# Mutating a minibinder against a SPOR domain-containing protein

The binder covers a patch of β-strands and neighbouring loops, edged by helices, on a SPOR domain-containing protein from Betaproteobacteria. This surface mixes methionines and aromatic rings with polar and charged side chains. The binder, a helical chain of 94 residues, meets it mainly through helices 1 and 2.

Target sequence: MAPPAPAPESREAEAGAKGLESRFSAGLALLEATSGPRYVVQLMMTDARDPAYIQAYLAEATRTLRPEDLFLYPSGSGDSPKVGVLYGAFQTRKEATEAMAALPANLRQFRPYVRAVESVRNDLRRRTPA

Starting binder: QSKRLLRNEFFNLFDALMDELYDIAVSKDLEDDVDKLDSAFDKYIDHPDESVKEFIKKQRKAFKKLIKDESSDEKDEMEDMFEELLDYLKELMN

Co-folded model of the target and the binder:
């Protein structure tokens, strides 16, 4: 009698439970790094009050992109909270531009653009209330 | 559903434009004025308290003041982005 193999559901449950939280934590780490990557691709910005939509978007994106290359960050506050979805972590604008050009069509839907990490940091400073 | 797609396109274009405006504002000490524009759009999307025509008239005036000293090429590019953004807004409020 063989012991049960590690269940796929326990790995999927761990990944699911850590899904959005993991991507927000990765986003924070990306943005706090002082000597890290300088550029990202912003794929989408959407209403923070629909986490199921954000989960569905990430599930679709990970069909072609690695989950560890996707990052979430909070934007806006009060009456209009938003979540940004970032892709990749690049040292140069050229690398980010090439990565953006290689995106499948379904991930170009929302007019992705190359964004300096410093611009995202400034966005957080300006849009987060005290 | 289609309103969500339009909102998402609006938000990305808005953030791209705001990045450009803040770049201008830092060198000219106009960050408070850009903050006001940012806040005005943010609040209007979720809580419109006037006609979209009246809102647009106000924001276009504020926008033109912010870019008045930029080169002709930069003004044209930013005005194109801004007018496209306003087209999205009109659709969202329709």
């Amino acid at each position: 009698m063989a012991p049960p193999a590690p269940a796929p559901e326990s790995r999927e449950a761990e990944a699911g439970a850590k899904g959005l939280e993991s991507r927000f934590s990765a986003g924070l780490a990306l943005l706090e790094a002082t000597s890290g990557p300088r550029y990202v691709v912003q794929l989408m910005m959407t209403d923070a009050r629909d986490p199921a939509y954000i989960q569905a978007y990430l599930a679709e994106a990970t069909r072609t992109l690695r989950p560890e290359d996707l990052f979430l960050y909070p934007s806006g506050s009060g009456d209009s909270p938003k979540v940004g979805v970032l892709y990749g972590a690049f040292q140069t604008r050229k690398e980010a531009t090439e990565a953006m050009a290689a995106l499948p069509a379904n991930l170009r839907q929302f007019r992705p653009y190359v964004r300096a990490v410093e611009s995202v940091r400034n966005d957080l400073r300006r849009r987060t209330p005290a | 559903q289609s309103k969500r797609l339009l909102r998402n396109e609006f938000f990305n274009l808005f953030d791209a434009l705001m990045d450009e405006l803040y770049d201008i504002a830092v060198s000219k000490d106009l960050e408070d004025d850009v903050d006001k524009l940012d806040s005005a759009f943010d609040k209007y999307i979720d809580h419109p308290d006037e006609s979209v025509k009246e809102f647009i008239k106000k924001q276009r005036k504020a926008f033109k003041k912010l870019i008045k000293d930029e080169s002709s090429d930069e003004k044209d590019e930013m005005e194109d982005m801004f007018e496209e953004l306003l087209d999205y807004l009109k659709e969202l409020m329709n």

All structures here are computed, and every verdict on binding comes from a prediction of the interface, not a measurement. Each design adds one binder mutation to the baseline, the best design so far, and is compared with it.

## D15V

Problem: What does D15V, in helix 1, do to the starting binder?

Solution: It is predicted to impair binding severely. The aspartate hydrogen-bonds to target Q42, rests against target Y113 and forms salt bridges with target R115 and R127. With valine, the binder cannot be placed reliably. A nonpolar side chain probably leaves these polar partners unsatisfied.

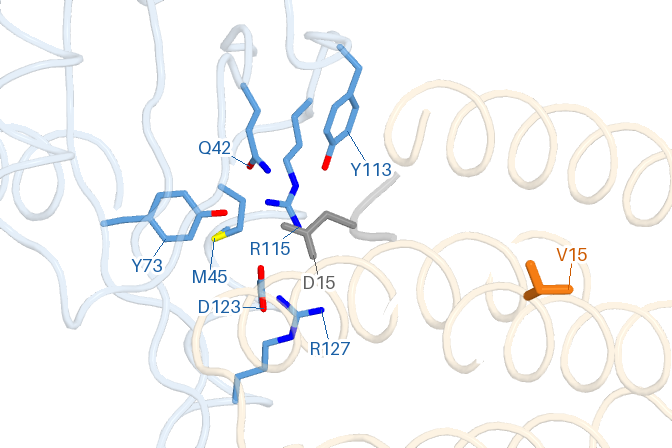
D15V overlaid on the baseline pose near target Q42, Y113, R115 and R127, with the old side chain gray, the new one orange and target residues blue. Throughout, dashed lines are the polar contacts of just the one model drawn; the text goes by what most predictions agree on, which may be fewer bonds.

## R4F

Problem: How does R4F, near the start of helix 1, fare?

Solution: This design is predicted to bind far worse. Phenylalanine keeps the arginine's contact with target Y53 but cannot form its salt bridge to target D50. Binder N8 also loses its hydrogen bond to target Y53, suggesting that the arginine helps anchor this end of the helix.

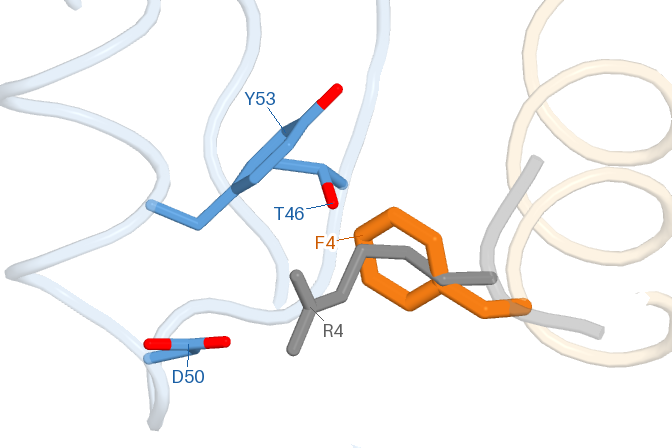
R4F beside target D50 and Y53.

## D42V

Problem: What follows from D42V in helix 2?

Solution: The mutation is predicted to be strongly deleterious. The aspartate hydrogen-bonds to target S80 and pairs with the charge of target K82. Valine can do neither, which may be why no dependable binding arrangement emerges.

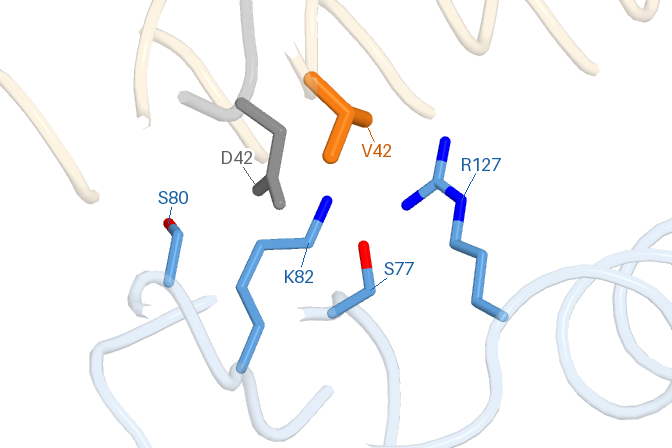
D42V near target S80 and K82.

## A16H

Problem: What is the effect of A16H in helix 1?

Solution: It is predicted to improve binding. Alanine simply touches target Y113, whereas the histidine design keeps that contact and adds a hydrogen bond involving the backbone. The larger, polar ring plausibly makes a closer fit with the tyrosine. A16H joins the baseline.

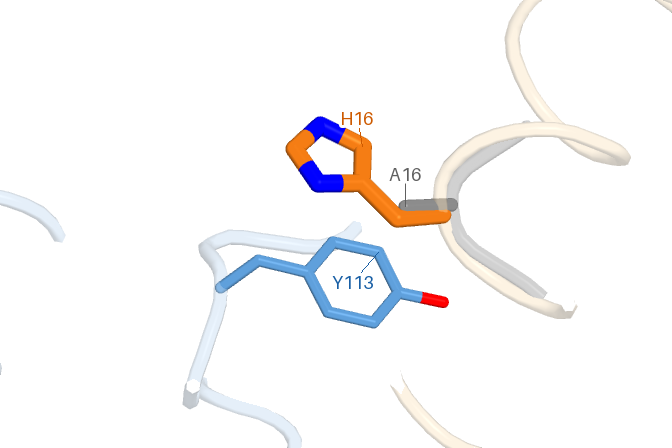
A16H beside target Y113.

## F11S

Problem: How does F11S, in helix 1, compare with the baseline?

Solution: The mutation is predicted to be neutral. Phenylalanine lies against target M45 and K82; serine still touches the methionine and hydrogen-bonds to the lysine. That bond may offset the loss of binder D42's salt bridge to target K82. The baseline keeps F11.

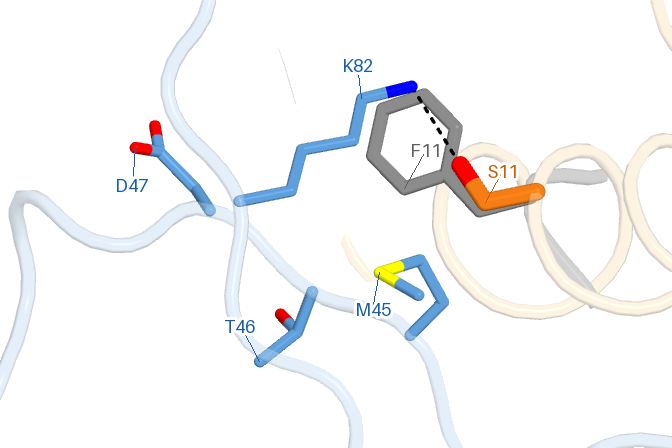
F11S with target M45 and K82.

## E9A

Problem: What happens with E9A in helix 1?

Solution: Predicted binding stays about the same. Alanine touches target F110 just as glutamate does, so the charge appears unnecessary. Binder Y88 loses contact with target R111 at no evident cost. E9A is not carried forward.

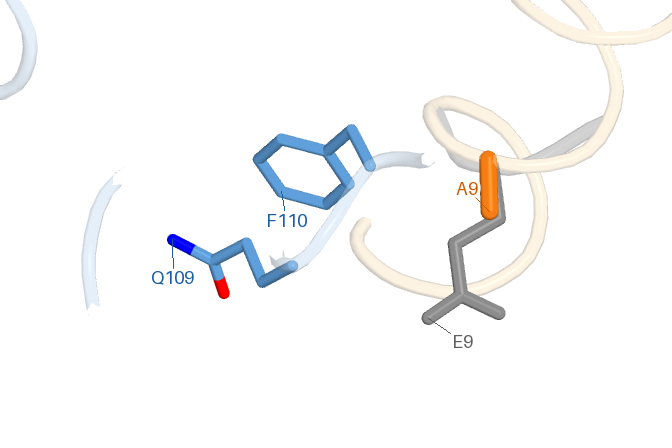
E9A near target Q109 and F110.

## L13V

Problem: What does L13V do in helix 1?

Solution: It is predicted to leave stability essentially unchanged. Leucine and valine both lean on target R111, so the shorter hydrophobic side chain seems sufficient. Binder Y88 trades its packing against that arginine for a hydrogen bond. L13 stays.

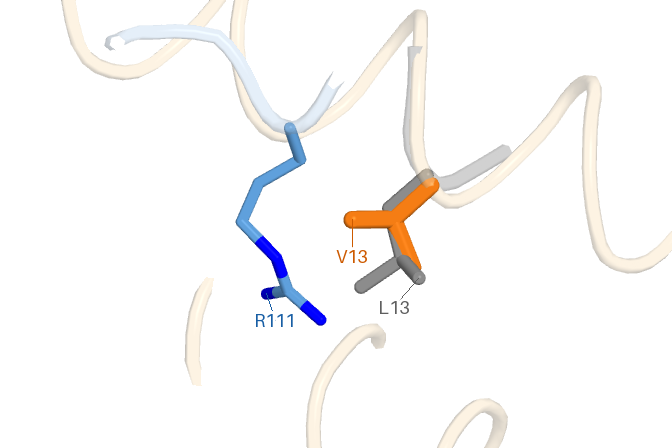
L13V beside target R111.

## N8E

Problem: How does the complex respond to N8E in helix 1?

Solution: N8E is predicted to destabilize it greatly. Asparagine nestles against target M44, T46 and F110 and hydrogen-bonds to target T46 and Y53. Glutamate retains the threonine bond and the phenylalanine contact but loses the rest, while binder N12 loses bonds to target Q42 and L43. A longer, charged side chain probably fits this partly hydrophobic site poorly.

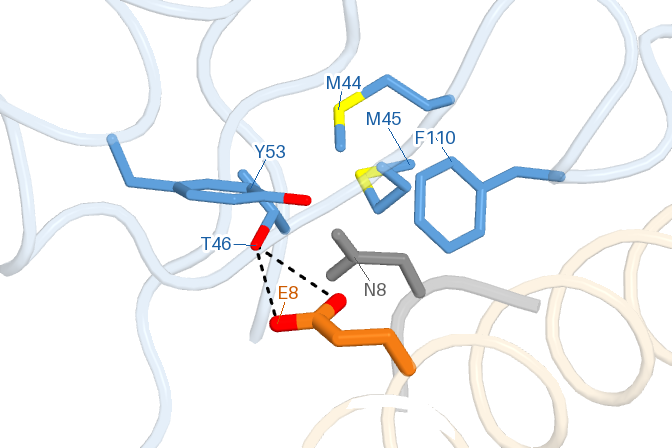
N8E among target M44, T46, Y53 and F110.

## E84I

Problem: What comes of E84I in helix 4?

Solution: The design is predicted to bind much worse. Glutamate forms a salt bridge with target R111. Isoleucine instead makes nonpolar contact with target R111 and Y113, and the binder adopts a different pose. The charge pair may help set the binder's orientation.

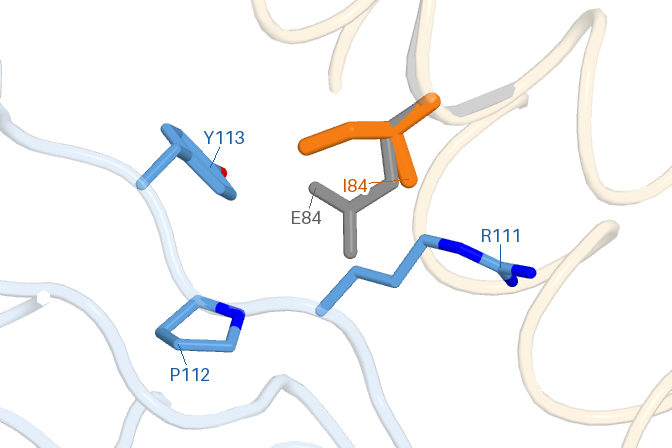
E84I near target R111 and Y113, with the old binder overlaid on the new pose.

## D19F

Problem: How does D19F, in helix 1, affect binding?

Solution: A large impairment is predicted. Aspartate hydrogen-bonds to target Y113 and forms a salt bridge with target R115. Phenylalanine gives up both and presses against target M45, R115 and D123. The binder shifts, and despite new polar contacts elsewhere, its R4 and L5 lose their hold on the target. The bulky ring seems a poor substitute for an acid facing arginine.

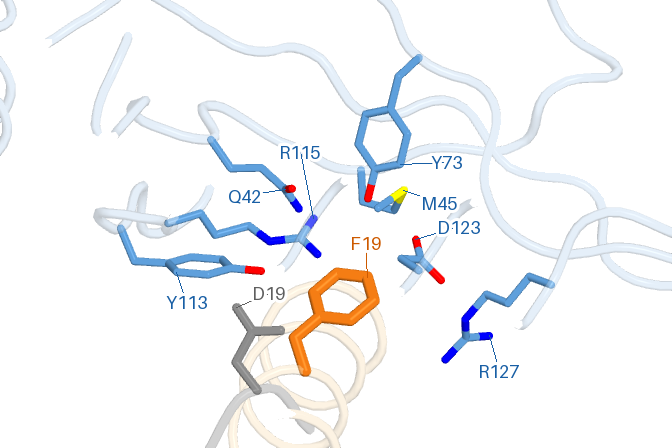
D19F with target M45, Y113, R115 and D123.

## N8Y

Problem: What does N8Y do in helix 1?

Solution: It is predicted to be highly deleterious. Tyrosine touches target Y53 and F110 but lacks the asparagine's hydrogen bonds to target T46 and Y53 and its contact with target M44. Binder R4 also parts from target Y53. Together with N8E, this suggests a site suited to a compact, neutral amide.

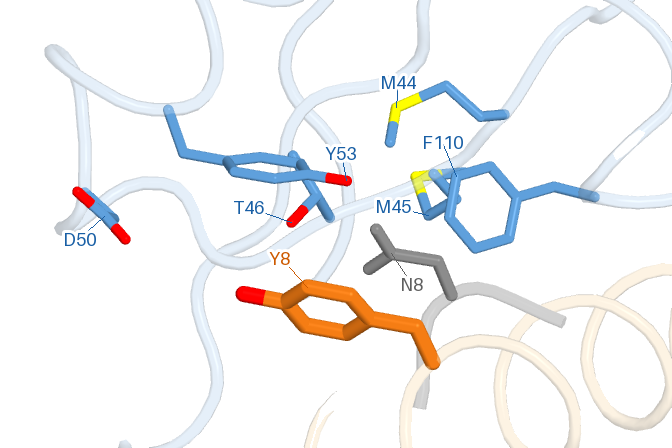
N8Y among target M44, T46, Y53 and F110.

## D46Y

Problem: How does D46Y fare in helix 2?

Solution: It is predicted to bind about as well as the baseline. The aspartate's hydrogen bond to target S80 gives way to a ring resting on the same serine. Either kind of contact appears acceptable here, and the baseline retains D46.

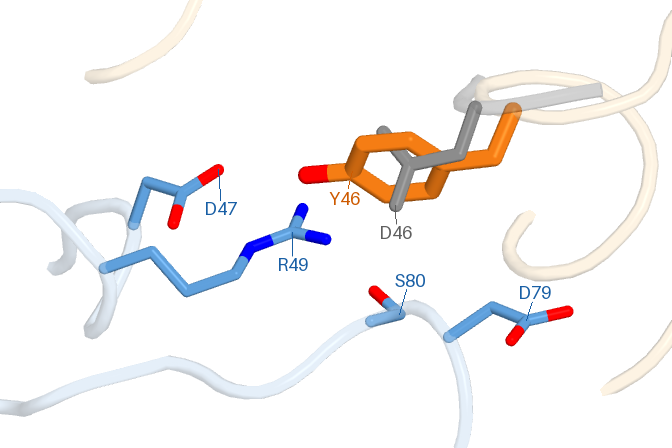
D46Y near target R49, D79 and S80.

## E9Q

Problem: What is the result of E9Q in helix 1?

Solution: The predicted effect is neutral. Glutamine preserves the contact with target F110 and adds a hydrogen bond to the backbone of target Q109. Meanwhile, binder N12 loses its bond to target L43, and binder Y88 leaves target R111. As with E9A, the position looks tolerant, and E9 stays.

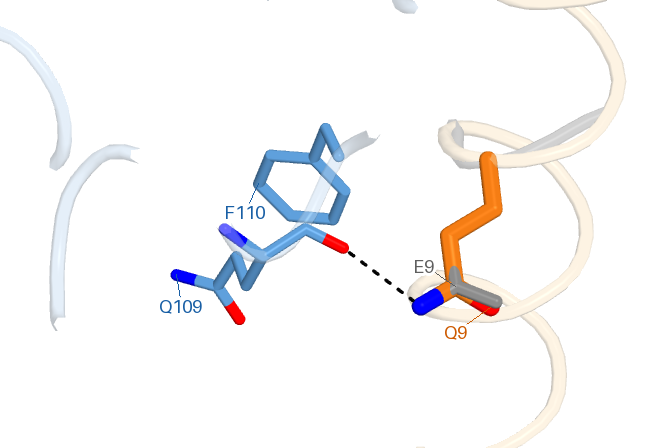
E9Q beside target Q109 and F110.

## N12V

Problem: What happens to the complex with N12V in helix 1?

Solution: It is predicted to be severely destabilized. Asparagine sits against target M44 and Y113, hydrogen-bonding to target Q42 and to the backbone of target Q42, L43, M45, F110 and R111. The valine design yields no trustworthy placement. Its side chain can neither donate nor accept hydrogen bonds, so it probably dismantles this network.

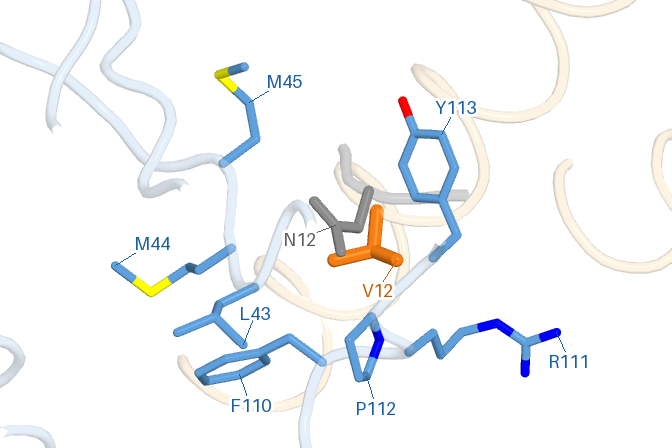
N12V overlaid on the baseline pose near target L43, M44, M45, F110, R111 and Y113.

## I24V

Problem: What does I24V, in helix 1, change?

Solution: This mutation is predicted to be neutral. Neither side chain touches the target consistently, which likely explains the indifference. Binder D15 gains a backbone hydrogen bond with target Y113, to no clear benefit. I24 is retained.

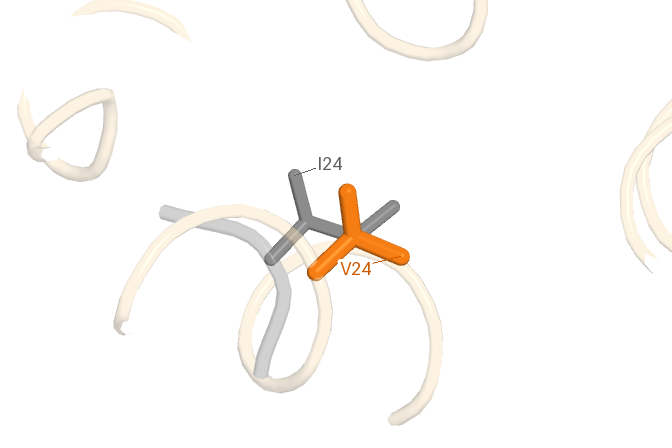
I24V, with no target residue near enough to be drawn.

## F11A

Problem: How does F11A perform in helix 1?

Solution: It is predicted to bind neither better nor worse. Alanine keeps the contact with target M45 but no longer reaches target K82. Binder N12 loses its bonds to the backbone of target Q42, L43 and M45, so that part of its network may be dispensable. As F11S also suggests, the ring is not essential, though the baseline keeps it.

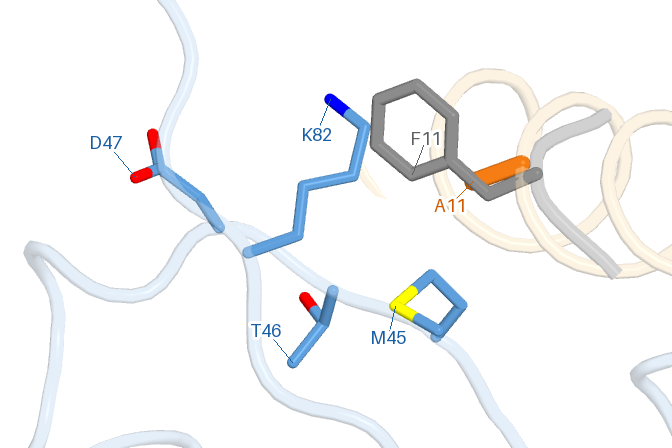
F11A with target M45 and K82.

## D15S

Problem: What effect does D15S have in helix 1?

Solution: It is predicted to be beneficial. In the current baseline, the aspartate hydrogen-bonds to target Q42 and touches target Y113, but has no salt bridges and lies near the like-charged target D123. Serine removes that repulsion and hydrogen-bonds to target Q42, Y113 and R115. Binder R7 also gains a salt bridge with target D47. Taken with D15V, this suggests that the position needs hydrogen bonding more than charge. D15S joins the baseline.

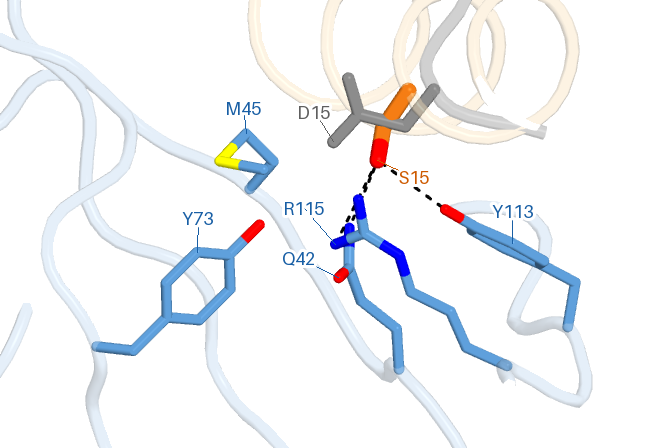
D15S among target Q42, Y113 and R115.

## The final design

The best design carries A16H and D15S and is predicted to bind far better than the starting binder, with a confidently modelled interface.

Final binder: QSKRLLRNEFFNLFSHLMDELYDIAVSKDLEDDVDKLDSAFDKYIDHPDESVKEFIKKQRKAFKKLIKDESSDEKDEMEDMFEELLDYLKELMN

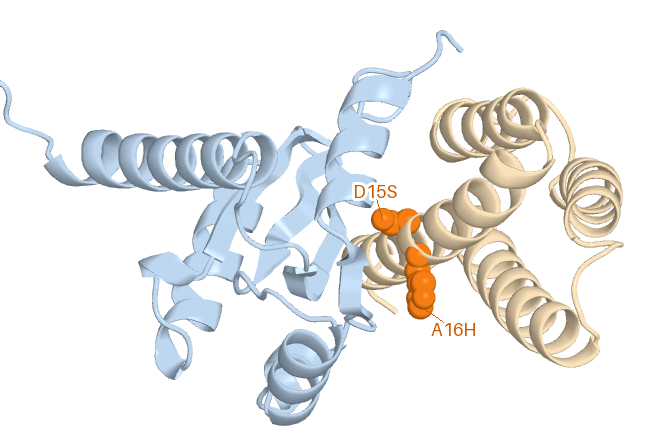
The whole final complex, with the target pale blue, the binder pale orange and the side chains that differ from the start as orange spheres.

## What this target wants from a binder

The predictions favor a polar face on helix 1. Binder positions 8 and 12 suit asparagines, the first bonding to target T46 and Y53, the second to target Q42 and the backbone of target F110 and R111. Around target Y113, they favor a small, uncharged hydrogen-bonding residue such as serine at position 15 and histidine at 16.

They also favor complementary charges around this centre: binder R4 opposite target D50, and binder D19, D42 and E84 opposite target R115, K82 and R111, respectively. Binder positions 9, 11, 13, 24 and 46 tolerate the substitutions tried, without predicted gain.

The main thing to avoid is replacing the polar anchors at binder positions 4, 12, 15, 19, 42 and 84 with hydrophobic side chains, or putting a longer acid or an aromatic ring at 8. Each such mutation tried is predicted to weaken binding greatly.